Biochemist: A histidine in an Arg-His-Gly motif marks this site, on a histidine phosphatase family protein from Vibrio. The target sequence is: MTEIHIFRHGETQWNLEHRAQGSLDSKLTALGRTQAKDARVKIIGVSFDVAFTSTSERAYQTAEILLADQPTPIHPLDKLKEIDMGIWEGMTYEEIQQRYPVEYHNFWNKPSCYKPLGGERFEELEQRAVTVLDEITAEHSGKTILLISHAGFIKTLINTLLGRPIDEIWAKPYTSNLTHSVIKRELEGEYHVMKYCDHPWGSGC

The starting design, a 77-residue minibinder, is: QSVDEMSDAEQENYGEKLFGEFRRFLREKYGEEDAEEIMVLLYRKMQRNESIFLFLLRQGDSLEKLADAVFALVFGN

This is the structural model for those sequences.
Amino acid sequence: MTEIHIFRHGETQWNLEHRAQGSLDSKLTALGRTQAKDARVKIIGVSFDVAFTSTSERAYQTAEILLADQPTPIHPLDKLKEIDMGIWEGMTYEEIQQRYPVEYHNFWNKPSCYKPLGGERFEELEQRAVTVLDEITAEHSGKTILLISHAGFIKTLINTLLGRPIDEIWAKPYTSNLTHSVIKRELEGEYHVMKYCDHPWGSGC
Amino acid sequence: QSVDEMSDAEQENYGEKLFGEFRRFLREKYGEEDAEEIMVLLYRKMQRNESIFLFLLRQGDSLEKLADAVFALVFGN
């Protein structure tokens, strides 16, 4: 039995400026650091054997704060990065919506139709997310694992594990900074979602 | 009249009407519980940065466009 806890990173400067980050990065705000500190209540009584983060600094900083009271080793992994948004990265959402209205609409409403300019398709993110989860859980079977990643990554991963269509990635439950998800994997078996973005989860199709 | 040509009072009045219409739109599309959750998250974002309020008012000619903007602000990376 492998137990996986997943958090979305804390608020960043580009979240505050309403800019698309994707694979690019910005620093945690003071609120983002407080969010990570407050989220420790969600892991009271949980001892982590290992942590993996996105290579984005915002994810690593979140893990450092969250794990300040545990000696858990933290390993950045590139495959935990947010969806690569290509030429949108660094643009404000207003600029993106004005310049790319059809693809911007598809991104949120019809991910299967979204065609990135220099970034990833949601299908590619889906494959990447499942692959890295399989690799981590195979190497760390029977452990309690912490992951810090991003909204698109987390929603895509869990949507896929629940067997939901790719166009439902942004359906409820909704994510905010430091939302907490919990997944269990039986030895070499299926994944079971126990908590999805702070909501206790009973299996449904 | 463009939002940028409005006085502060006109913007506040327009915003009140727009976000009332938007709440109803969310209820019809996602249900009452989801609409309330999304609206709470949206208001938190607006309190963080005044530029978010004006950005959202500029989306007011289409509730679908406004919804896309809200999802980006609230749920984006």
């Amino acid at each position: 039995m492998t137990e996986i806890h997943i958090f979305r990173h804390g608020e960043t400067q580009w979240n505050l400026e309403h800019r698309a980050q994707g694979s690019l990065d910005s620093k945690l705000t003071a609120l983002g650091r407080t969010q990570a500190k407050d989220a420790r209540v969600k892991i009271i009584g949980v001892s982590f054997d290992v942590a993996f983060t996105s290579t984005s600094e915002r994810a690593y900083q979140t893990a450092e704060i969250l794990l300040a009271d545990q000696p858990t080793p933290i390993h950045p992994l590139d495959k935990l990065k947010e969806i690569d948004m290509g030429i949108w990265e660094g643009m404000t959402y207003e600029e993106i919506q004005q310049r790319y209205p059809v693809e911007y609409h598809n991104f949120w409403n019809k991910p299967s139709c979204y065609k990135p300019l220099g970034g990833e398709r949601f299908e590619e993110l889906e494959q990447r997310a499942v692959t890295v989860l399989d690799e981590i859980t195979a190497e760390h079977s029977g452990k309690t694992i912490l992951l810090i990643s991003h909204a698109g990554f987390i929603k895509t991963l869990i949507n896929t594990l629940l067997g939901r269509p790719i166009d439902e990635i942004w359906a409820k439950p909704y994510t905010s900074n430091l939302t907490h998800s919990v997944i269990k994997r039986e030895l070499e078996g299926e994944y079971h979602v126990m908590k999805y973005c702070d909501h206790p989860w009973g299996s449904g199709c | 009249q463009s939002v940028d040509e409005m006085s502060d009072a006109e913007q506040e009045n327009y915003g009140e009407k727009l976000f009332g219409e938007f709440r109803r739109f969310l209820r019809e599309k996602y249900g009452e519980e989801d609409a309330e959750e999304i609206m709470v998250l949206l208001y938190r974002k607006m309190q963080r940065n005044e530029s978010i309020f004006l950005f959202l008012l500029r989306q007011g000619d289409s509730l679908e466009k406004l919804a896309d903007a809200v999802f980006a602000l609230v749920f984006g990376n």

Structural biologist: Every structure and binding effect here is a computed estimate that experiments would need to confirm.

Biochemist: The binder's Arg58 forms a salt bridge with target Glu94. Should R58E bind worse than the starting design?

Structural biologist: Yes, it is predicted to bind worse. No reliable pose emerges, but two facing carboxylates would probably repel where opposite charges attracted.

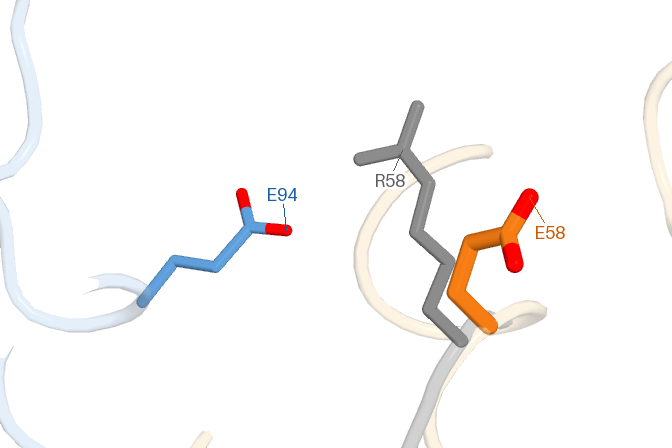
R58E near target Glu94, with the old side chain gray, the new one orange and target residues blue. Dashes in these pictures mark polar contacts in a single prediction; the text counts only contacts that most of the models share.

Biochemist: Ala72, on the binder's fourth helix, rests against target Tyr93, Tyr104 and Trp108. Would A72M be a gain or a loss?

Structural biologist: A predicted loss. The binder's placement is again uncertain, so contacts offer no explanation. A flexible methionine may fit poorly among those rings.

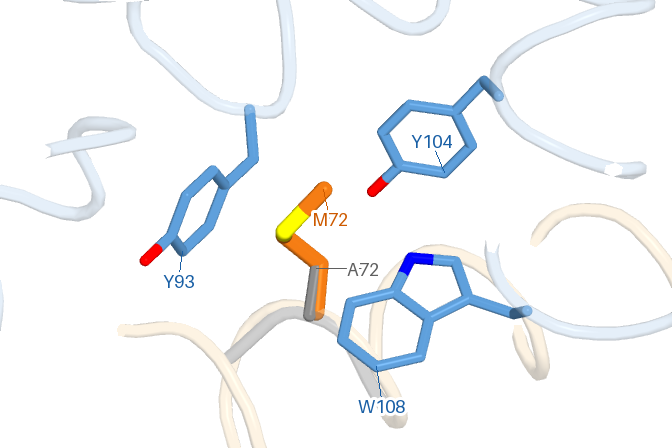
A72M with target Tyr93, Tyr104 and Trp108.

Biochemist: At that same alanine, does A72W strengthen, weaken or preserve binding?

Structural biologist: Strengthens, by this estimate, so it is carried forward. Tryptophan keeps those neighbors and also reaches target Met85, Trp88 and Phe107, while binder Leu73 gains contact with target Tyr93. Given the methionine result, a broad, rigid ring seems to matter more than added bulk alone.

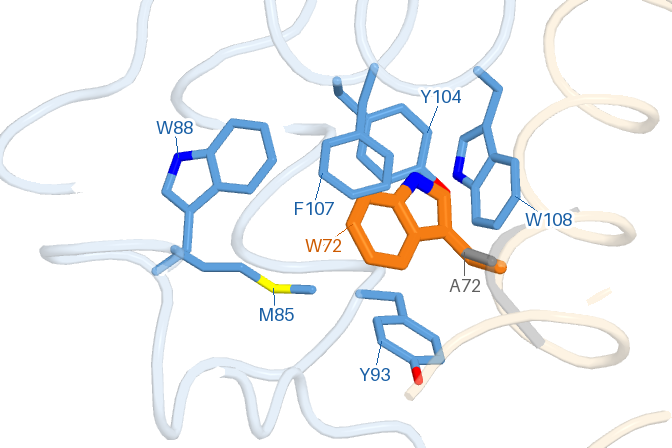
A72W with target Met85, Trp88, Tyr93, Tyr104, Phe107 and Trp108.

Biochemist: Ile38, on the binder's second helix, leans on target Tyr174. What is the expected outcome of I38L?

Structural biologist: Probably unchanged binding, so isoleucine stays. Leucine meets the same ring, suggesting that either branched hydrophobe serves. New contacts elsewhere bring no clear benefit.

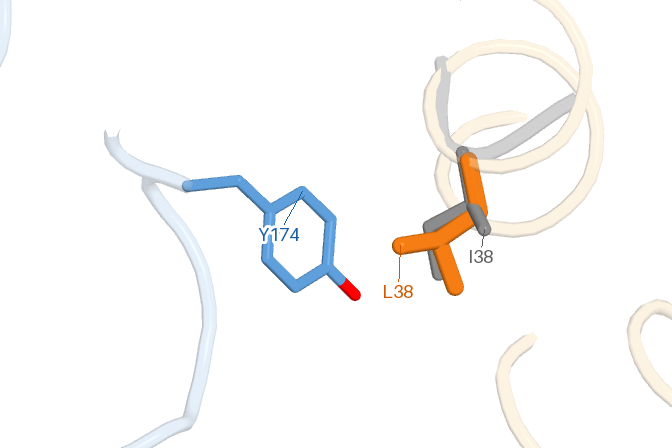
I38L beside target Tyr174.

Biochemist: Binder Asp68, on the fourth helix, lies against target Tyr104 and His105 and hydrogen-bonds to His105 and Asn109. Would D68E be worth keeping?

Structural biologist: No, predicted binding declines. Glutamate retains the hydrogen bonds but loses the packing on Tyr104. The shorter aspartate probably makes those bonds while sitting more snugly.

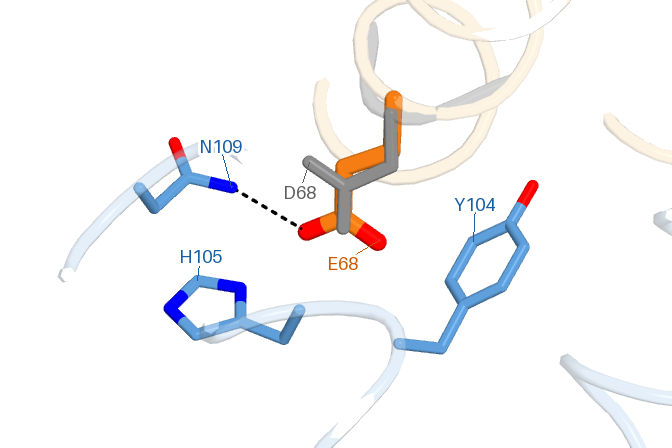
D68E with target Tyr104, His105 and Asn109.

Biochemist: Next door, binder Ala69 only grazes target Tyr104. Tell me if A69S compromises binding.

Structural biologist: It doesn't; it strengthens predicted binding and is kept. Serine hydrogen-bonds to Tyr104, and the backbone of binder Trp72 gains a bond to target Tyr93. The hydroxyl likely finds a polar partner while taking little extra room.

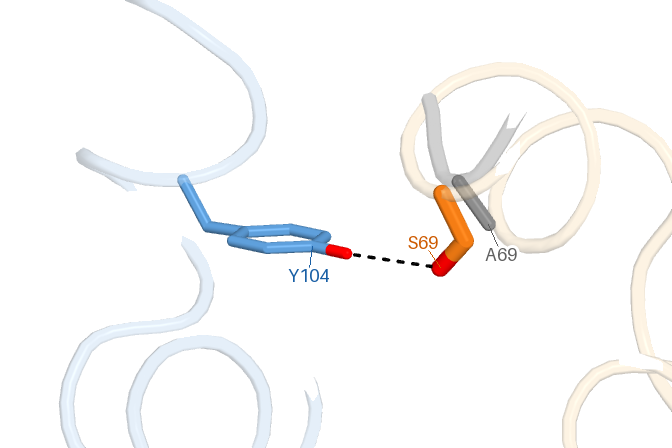
A69S beside target Tyr104.

Biochemist: The binder ends in Asn77, which touches target Ala20 and Gln21. It hydrogen-bonds to target Tyr93, to the backbone of Arg19, Gln21 and Gly22, and through its own backbone to His9. Should N77D bind worse than the best design so far?

Structural biologist: No, it should bind better by this prediction, and it is carried forward. Aspartate forms salt bridges with the target's Arg8 and Arg58 and hydrogen-bonds to its His9, the motif histidine, and His150. Such a cluster is well suited to an anion, which apparently outweighs the like charge of nearby target Glu82.

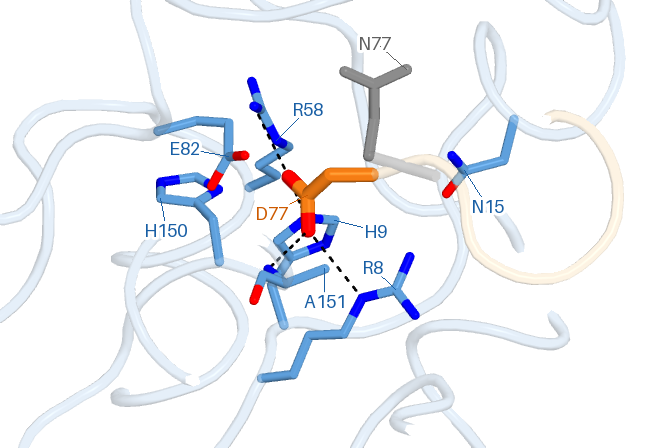
N77D with target Arg8, His9, Asn15, Arg58, Glu82, His150 and Ala151.

Biochemist: Just before it in the binder's tail, Gly76 makes a backbone hydrogen bond to target Arg8. Is G76A a gain or a loss?

Structural biologist: Neither, as modelled, so this variant is set aside. Alanine keeps the bond and nestles against target Tyr93 and Trp108. However, binder Phe55 and Trp72 lose contacts with Tyr93, which may cancel the benefit.

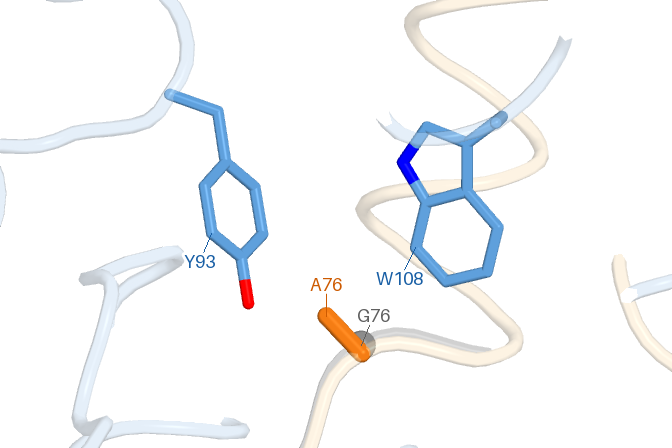
G76A with target Tyr93 and Trp108.

Biochemist: Gln59, on the binder's third helix, just brushes target Gln97. Paired with that glycine replacement, does Q59M/G76A strengthen, weaken or preserve binding?

Structural biologist: Strengthens, by this estimate, and both replacements are kept. Methionine lies against target Glu94 and Gln97, plausibly on their aliphatic parts, while alanine again meets Tyr93 and Trp108. G76A alone made little difference, which points to Met59, though it may need the alanine alongside it.

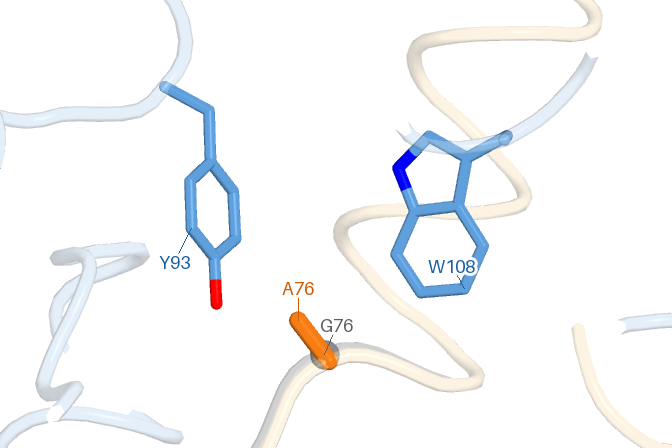
G76A, from the Q59M/G76A variant, with target Tyr93 and Trp108.

Biochemist: Binder Asp77 sits among the target's arginines and histidines. What is the expected outcome of D77I?

Structural biologist: Probably greatly diminished binding. Isoleucine lies against target Glu82, Met85, Phe107 and Trp108 instead, and the salt bridges and histidine hydrogen bonds disappear. Nonpolar packing seems a poor substitute for that charged network.

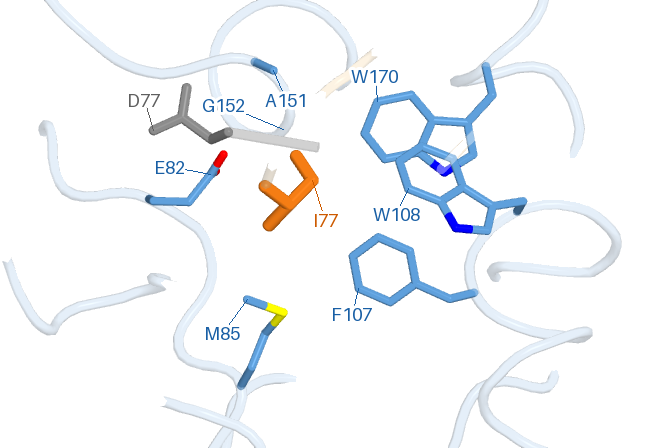
D77I with nearby target residues, including Glu82, Met85, Phe107 and Trp108.

Biochemist: Asp8, on the binder's first helix, has no consistent contact with the target. Would D8P be worth keeping?

Structural biologist: Not especially; predicted binding barely changes, and aspartate stays. Proline makes no lasting contact either, so this position probably lies too far from the interface to matter.

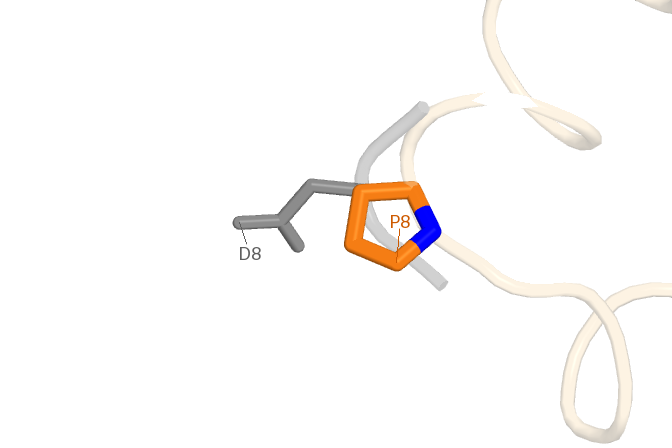
D8P, with no target residue close enough to be drawn.

Biochemist: Phe71, on the binder's fourth helix, packs against target Trp108. Tell me if F71G compromises binding.

Structural biologist: Yes, predicted binding is compromised. Glycine hardly reaches Trp108, and binder Lys29 and Asn49 lose their hydrogen bonds to target Asn109 and the Leu16 backbone. The ring may both cover Trp108 and help seat the binder.

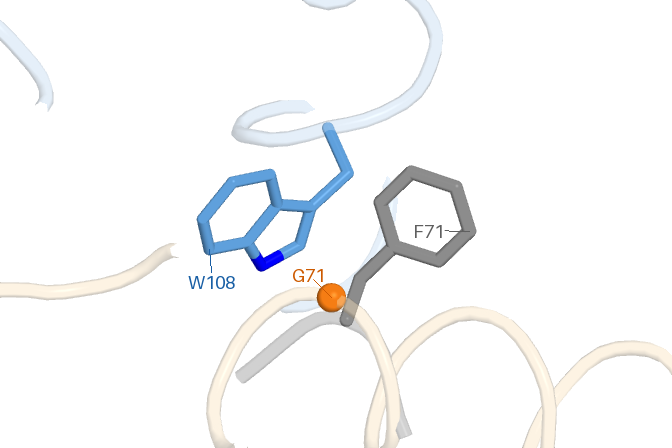
F71G beside target Trp108.

Biochemist: Binder Trp72 sits in the aromatic pocket, now also hydrogen-bonding to the backbone of target Tyr104. Should the reversal, W72A, bind worse than the best design so far?

Structural biologist: Yes, far worse in the prediction. Alanine still touches target Tyr93, Tyr104 and Trp108, but loses Met85, Trp88, Phe107 and the hydrogen bond. Much of the pocket is presumably left empty.

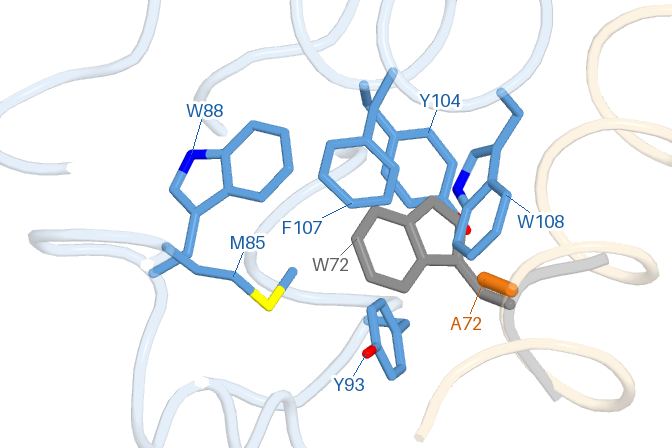
W72A with target Met85, Trp88, Tyr93, Tyr104, Phe107 and Trp108.

Biochemist: Back at binder Phe71, against target Trp108, would F71A be a gain or a loss?

Structural biologist: A large predicted loss, with no dependable pose to inspect. Both small residues suggest that the ring matters, but the contacts don't explain why alanine fares worse than glycine.

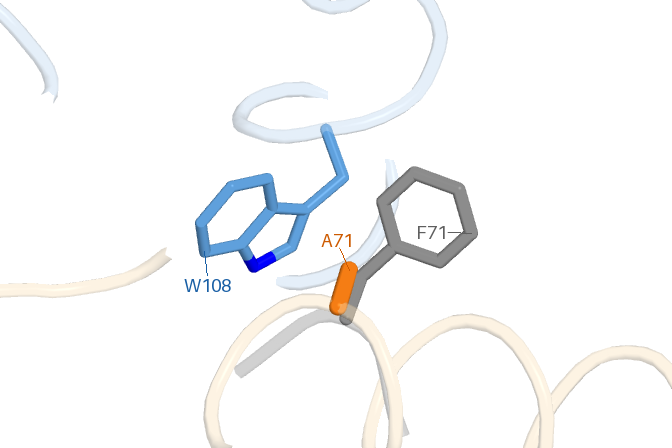
F71A beside target Trp108.

Biochemist: Phe55, on the binder's third helix, lies against target Glu94. Does F55H strengthen, weaken or preserve binding?

Structural biologist: Weakens it greatly, by this estimate. Histidine still touches Glu94, but binder Arg58 and Met59 lose their contacts with it, and binder Lys65 comes away from target Gln97. The larger, less polar phenyl ring may hold this whole patch in place.

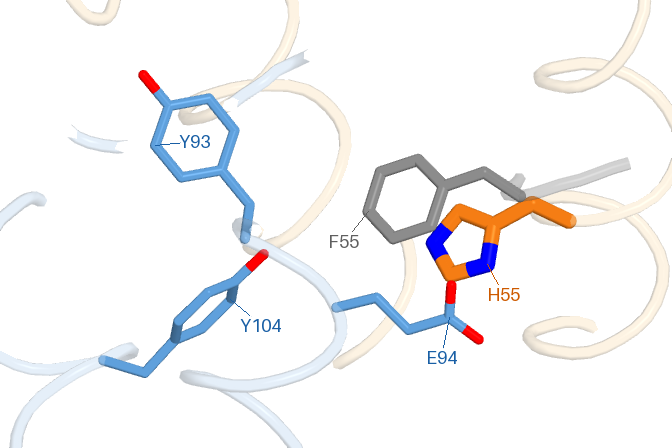
F55H with target Tyr93, Glu94 and Tyr104.

Biochemist: Which design comes out best overall?

Structural biologist: The one carrying Q59M/A69S/A72W/G76A/N77D. It is predicted to bind far better than the start, with a confidently modelled interface. Its sequence is: QSVDEMSDAEQENYGEKLFGEFRRFLREKYGEEDAEEIMVLLYRKMQRNESIFLFLLRMGDSLEKLADSVFWLVFAD

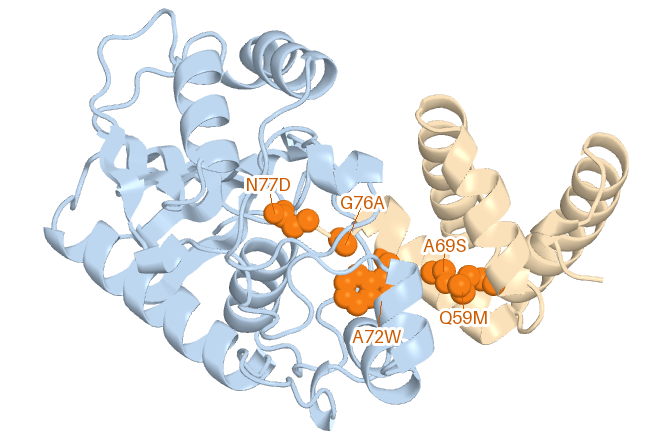
The final complex, with the target pale blue, the binder pale orange and side chains that differ from the start as orange spheres.

Biochemist: So what does this target want from a binder?

Structural biologist: The predictions favor two anchors: tryptophan at binder position 72 in the aromatic pocket, and aspartate at 77 among the target's Arg8, His9, Arg58 and His150. Around them, the binder does best with phenylalanine at 71 against target Trp108, and with short polar side chains, Asp68 and Ser69, beside target Tyr104.

Facing target Glu94, they favor the binder's Phe55 and positively charged Arg58, along with Met59, whose benefit appears in company with Ala76. Binder position 38 accepts isoleucine or leucine against target Tyr174.

On the binder, the predictions argue against small residues at 71, alanine or methionine at 72, a hydrophobe at 77, a longer acid at 68, histidine at 55 and a negative charge at 58.